Reshaping a minibinder against a minor tail protein

The starting design was a 90-residue helical minibinder that lay against its target, a minor tail protein, mainly with its second and fourth helices.

Target sequence: MGDAMKPTIGRIVHYHSHGTPNGEYPQAPHAAIITAVYPAGIVGLPNNGVVYVGLCILHPTGWFFNQMVPYSDEPVPGSWSWPPHVEDDNPVR

Starting binder: SAREEAQARIALVEKLGKSPDARDQIQGMDIMQMVLIQFKLTKEEIARSIAIAEKNKARAAETIEDPLQRFSAYDGYQNILEVLRRLQAQ

Structure prediction before any mutation:
Amino acid sequence: MGDAMKPTIGRIVHYHSHGTPNGEYPQAPHAAIITAVYPAGIVGLPNNGVVYVGLCILHPTGWFFNQMVPYSDEPVPGSWSWPPHVEDDNPVR
Amino acid sequence: SAREEAQARIALVEKLGKSPDARDQIQGMDIMQMVLIQFKLTKEEIARSIAIAEKNKARAAETIEDPLQRFSAYDGYQNILEVLRRLQAQ
């Protein structure tokens, strides 16, 4: 109940991109893998109670890394969030 | 020292952002992210880093030909600026 959704290395999450100013890449969610977890209040980052992570961000044509991505419950550009829960899922494996 | 190392890395970020090679520009972006994770910057260093990041972001958007590499550098500098501006407000 209290800490069921802790970020750990290797977890698959969503990264919400800023998009590009020319519109080649819109603001959009991307699949991403947590590659590092930084404690809230780490010396160089803002002390705002927010968890920062490093991500490997996946695109159909390649990948890139972002080392300091803050958590957000909402799809705010430049943040990561847990993927949405799908309740009526009865998957065929 | 830690301050001298941080300042040297910030200077390297500025140099790499001027490179015609997209890989160098992306490396500069990554180094600046690591500087923010590893070092507590002074107010002067934060202001300098903002100026560098804004110039590097604009240069990436204008000069990187490959769309994925351009997106990577641009998007990463947007995150850097959001962190730096929050630090500046402290």

On helix 4, F71 nestled among target residues including Y25 and F64, R70 formed a salt bridge with target E24, and D75, N79 and E82 hydrogen-bonded to target H18. From helix 2, Q33 and I37 reached the target strand carrying Q67 and M68. All structures and binding effects described here were computed rather than measured. Each mutant was built on, and compared with, the best design so far, called the template.

1. L68→G left predicted binding about the same. On helix 4, the leucine had rested against target H59 and G62, whereas glycine only grazed target T61 and F64. The leucine apparently contributed little, and the template stayed.

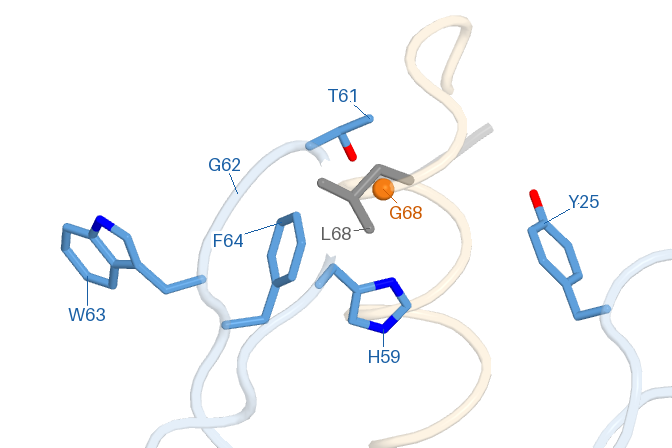
L68→G near target H59, T61, G62 and F64, with the old side chain gray, the new residue orange and the target blue. In every panel, a dashed line is a polar contact in that particular model; only those that persist from model to model count as bonds in the text.

2. N79→W/E82→V brought a large predicted loss. Both original residues had hydrogen-bonded to target H18, and N79 also to target N66. The mutant could not be placed reliably, so its contacts are unknown, but hydrophobic side chains may suit this polar patch poorly.

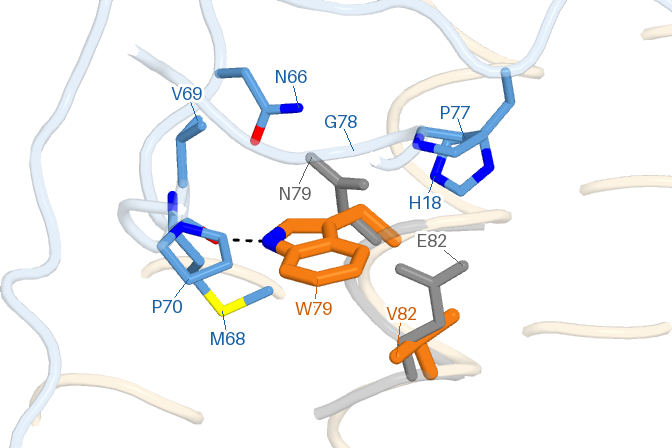
N79→W/E82→V with target H18, N66 and M68.

3. With P67→T, computed binding hardly moved. Threonine leaned on target Y25 as proline had, suggesting that this spot on helix 4 did not require the proline ring.

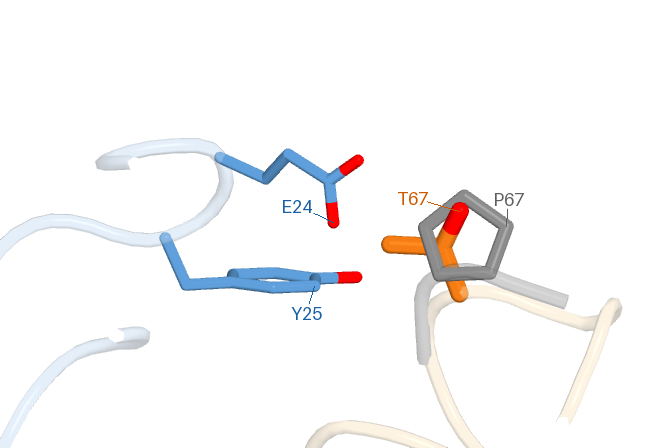
P67→T beside target E24 and Y25.

4. L68→F/Y74→W gave a predicted gain and became the template. Phenylalanine kept the leucine's contacts with target H59 and G62 and extended to target Y25, W63 and F64. Tryptophan lay against target P21, as tyrosine had. A broad ring among aromatic neighbours is a plausible source of the gain, although neither change was tested alone.

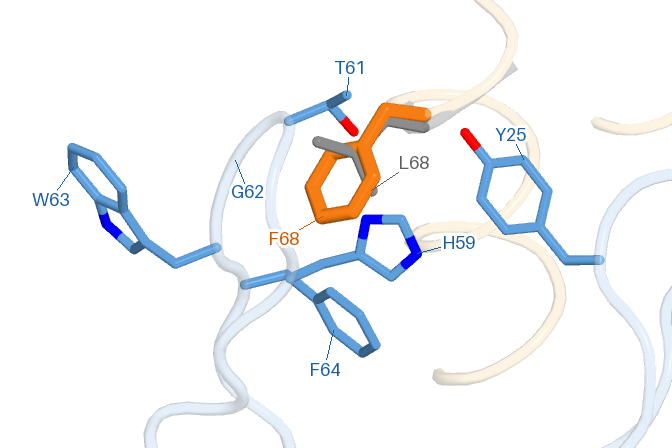
L68→F among target Y25, H59, G62, W63 and F64.

5. Computed binding went down with L36→K/F68→H/F71→I. On helix 2, lysine traded contact with target M68 for a hydrogen bond to the backbone of target Q67. Histidine bonded to the backbone of target W63 but lost target Y25, H59 and F64, while isoleucine lost target S17 and F64. The new hydrogen bonds seemingly could not repay the lost packing.

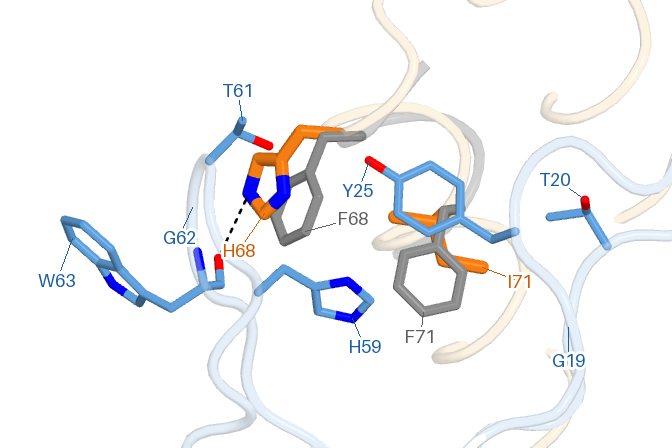
F68→H/F71→I near target T20, Y25, G62 and W63.

6. P67→Y/D75→F/G76→T was expected to reduce affinity sharply. P67 and G76 had only skimmed the target, but D75 had hydrogen-bonded to target Y15, H18 and N66, which a phenylalanine side chain cannot do. That makes D75→F the likeliest cause, though the changes came together and no dependable bound structure emerged.

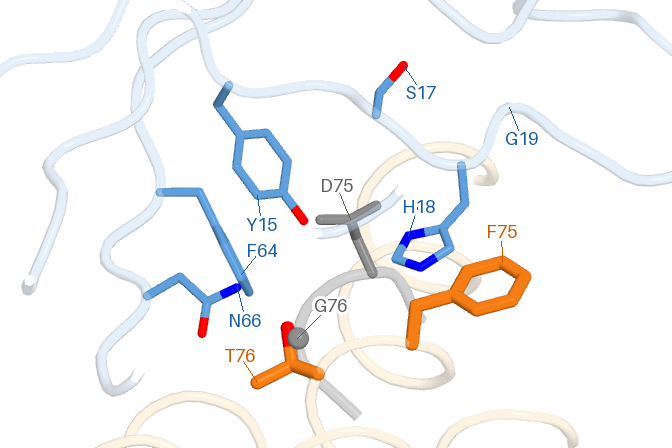
D75→F/G76→T with target Y15, H18, F64 and N66.

7. T63→N/S72→W/V83→E was level with the template by the score. Position 63, on helix 3, stayed out of the interface, and tryptophan touched target F64 as serine had. Glutamate gained a hydrogen bond to target Y52, while binder D75 lost its contacts with target F64 and N66. These effects may have cancelled.

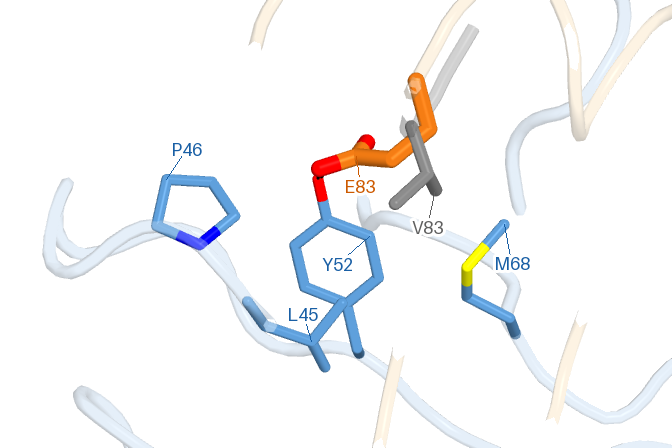
V83→E near target P46, Y52 and M68.

8. Q33→H/I37→L/I80→T made no clear difference to predicted binding. Histidine stayed against target Q67 without the glutamine's hydrogen bond to its backbone, and leucine still reached target Y38 and M68. Threonine gave up only a glancing contact with target M68. Much of the packing survived, which may explain the tolerance.

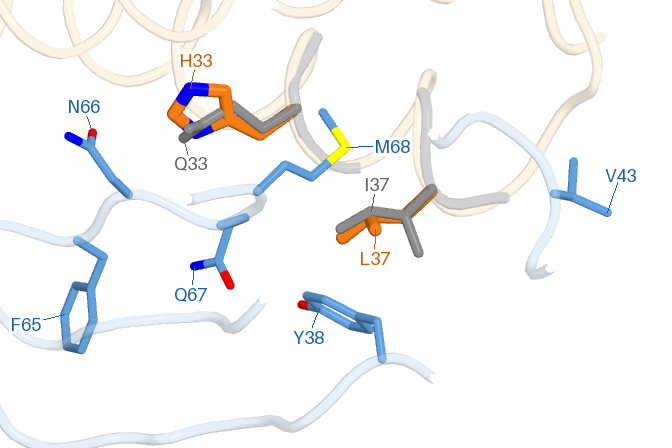
Q33→H/I37→L beside target Y38, N66, Q67 and M68.

9. F68→V/Q78→S/N79→S was inferior by the score. Valine scarcely reached the patch around target Y25 and G62 that phenylalanine had covered. Binder S78 still touched target H18, and position 79 switched its hydrogen bond from target Y15 to N66. The missing ring is a likely cause, though the serines may share the blame.

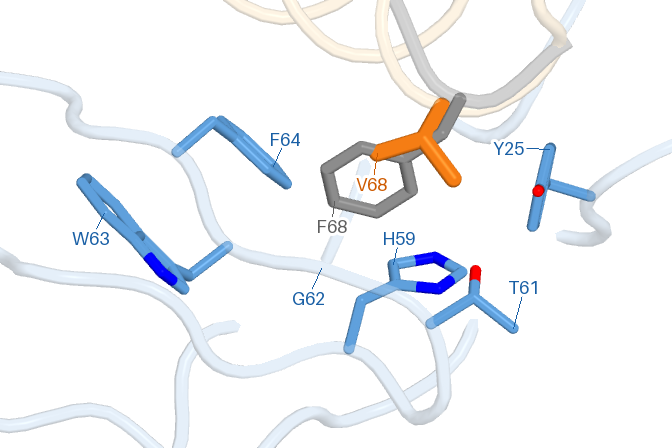
F68→V near target Y25, T61 and G62.

10. Computed binding went up with M32→Q, and this mutant became the template. Neither side chain at this helix 2 position held a steady contact with the target, and neighbouring Q33 merely lost its packing against target M68. The contacts do not explain the gain.

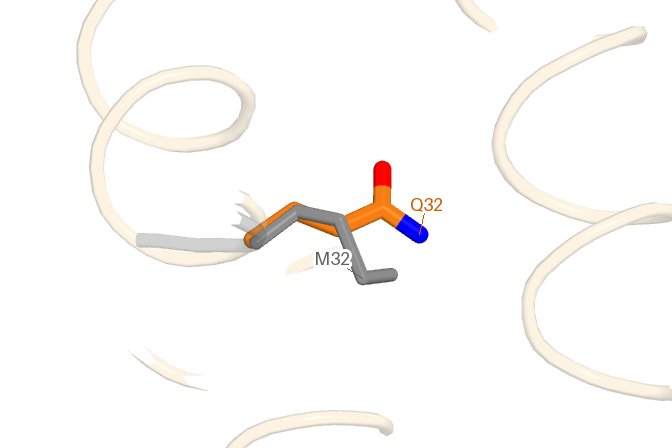
M32→Q, with no target residue near enough to draw.

11. N56→D was predicted to be neutral. This helix 3 position had no lasting target contact before or after, so the added negative charge presumably had little to act on.

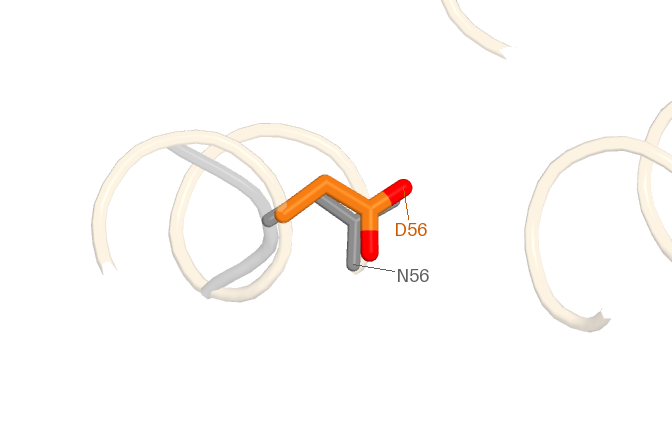
N56→D, with no target residue close enough to show.

12. F68→L/W74→Y, which restored the starting residues at both positions, caused a large predicted loss. Leucine kept only target H59 and G62. Tyrosine still lay on target P21 but lacked the hydrogen bond that tryptophan made to the backbone of target G19 in this template. Binder D75 lost contacts too. This reinforced the value of the aromatic pair without separating its members.

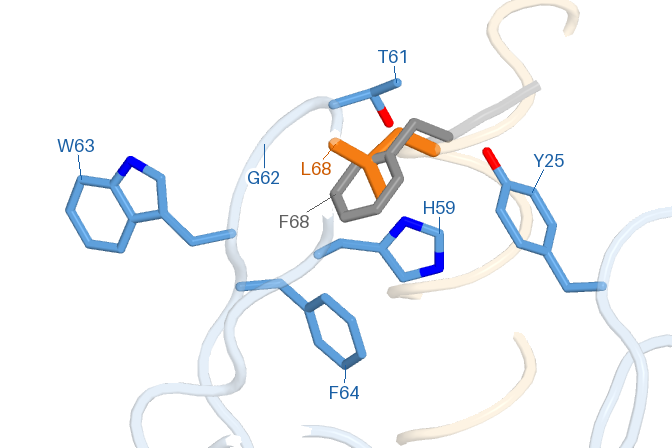
F68→L among target Y25, H59, G62, W63 and F64.

13. Computed binding held steady with S72→A, and the template was unchanged. Alanine met target F64 just as serine had, so the hydroxyl appeared dispensable.

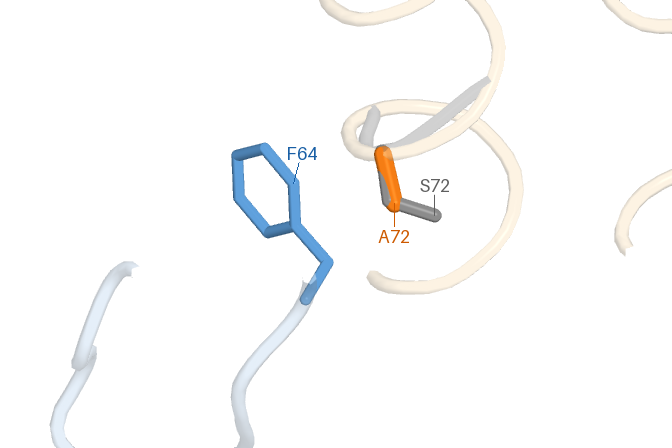
S72→A beside target F64.

14. K40→R/Q78→H/N79→V was far inferior by the score. Loop position 40 still only brushed target V43 and G44, and position 78 still rested on target H18. Valine, however, could not make the asparagine's hydrogen bonds to target Y15 and H18, and binder E82 lost its packing against that histidine. As in mutant 2, a hydrophobic residue at 79 was a suspect, but was not isolated.

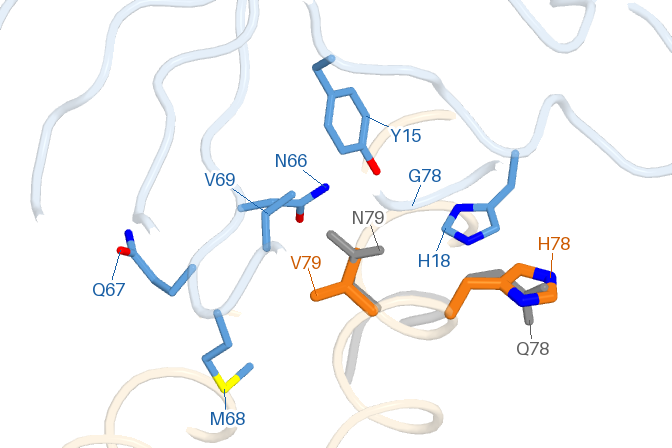
Q78→H/N79→V with target Y15, H18 and N66.

15. F71→P sent computed binding steeply down. Phenylalanine had spanned target S17, T20, Y25 and F64, of which proline retained only Y25. Binder W74 also lost its hydrogen bond to target G19. Besides removing the aromatic surface, proline may have distorted helix 4, since it has no backbone NH to donate.

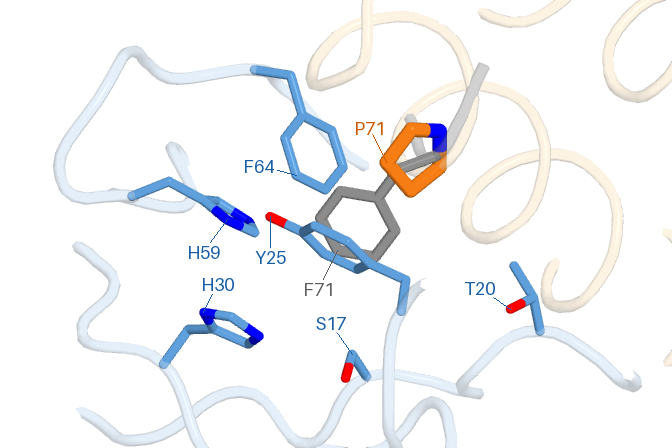
F71→P among target S17, T20, Y25 and F64.

16. T42→V/S72→A/E82→D was expected to enhance affinity, and was carried forward. Loop position 42 remained off the interface, and alanine, neutral alone in mutant 13, still touched target F64. The shorter aspartate kept the hydrogen bond to target H18 without packing against it. Elsewhere, binder Q33 gained a hydrogen bond to target N66, and F68 exchanged target Y25 for T61. These shifts do not reveal which change mattered.

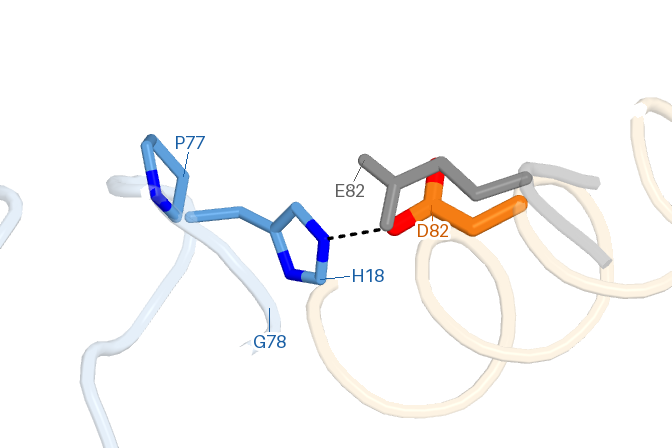
E82→D near target H18, P77 and G78.

17. V83→E, this time alone, produced a predicted loss. Glutamate kept the valine's contact with target M68, reached target P46 and hydrogen-bonded to target Y52. Meanwhile, binder Q33 lost its bond to the backbone of target F65, and binder D75 its bond to the side chain of target H18. Those losses, or placing a charge among largely nonpolar neighbours, may have outweighed the additions. In mutant 7, the accompanying changes or the different template may have masked that cost.

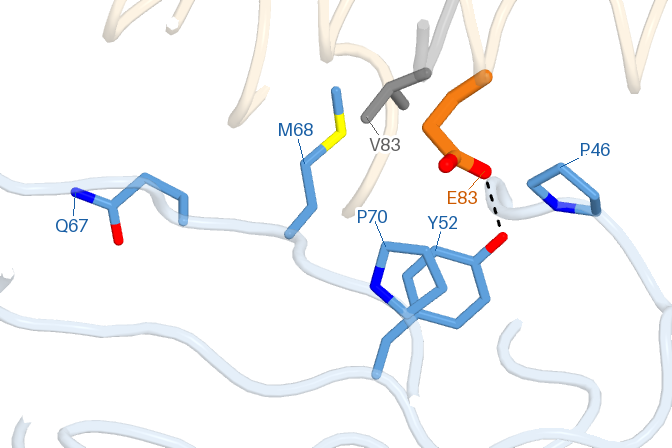
V83→E beside target P46, Y52 and M68.

The best design was mutant 16, carrying M32→Q/T42→V/L68→F/S72→A/Y74→W/E82→D. It was far superior to the start by the score, and its interface was predicted with confidence.

Final binder: SAREEAQARIALVEKLGKSPDARDQIQGMDIQQMVLIQFKLVKEEIARSIAIAEKNKARAAETIEDPFQRFAAWDGYQNILDVLRRLQAQ

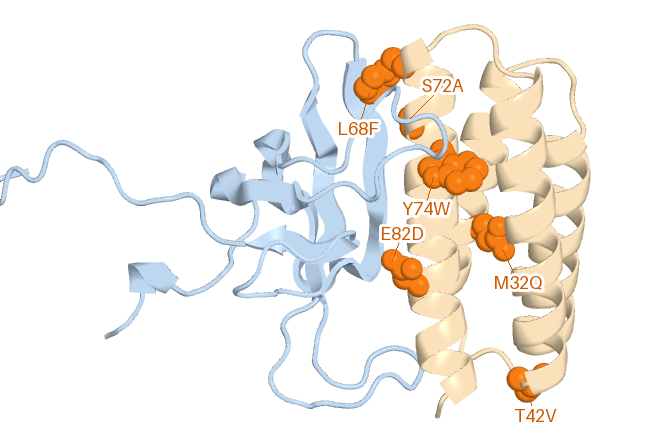
The final complex, with the target pale blue, the binder pale orange and the side chains that differ from the start as orange spheres.

Against this target, the predictions favor an interface carried by helix 4, with an aromatic cluster followed by a polar one. The preferred aromatics were phenylalanine at binder position 68, covering target H59 and T61 through F64, phenylalanine at 71, against target Y25 and F64, and tryptophan at 74, on the target loop from G19 to P21. The support for F68 and W74 came mainly as a pair.

In the polar cluster, the predictions favor hydrogen-bonding side chains facing target Y15, H18 and N66: aspartate at binder position 75, asparagine at 79 and an acid at 82, all judged from combined changes. Farther along, valine at 83 suited target M68 better than glutamate. Helix 2 added support around target Q67 and Y38, with a polar residue at 33 and an aliphatic one at 37, and glutamine was preferred at 32 for reasons the contacts did not show. Binder position 72 tolerated variety.

The predictions argue against shrinking the rings at 68 and 71, putting proline at 71, or making 75 or 79 hydrophobic. A new hydrogen bond was not enough to assure a predicted gain, so it should be weighed against the contacts lost around it.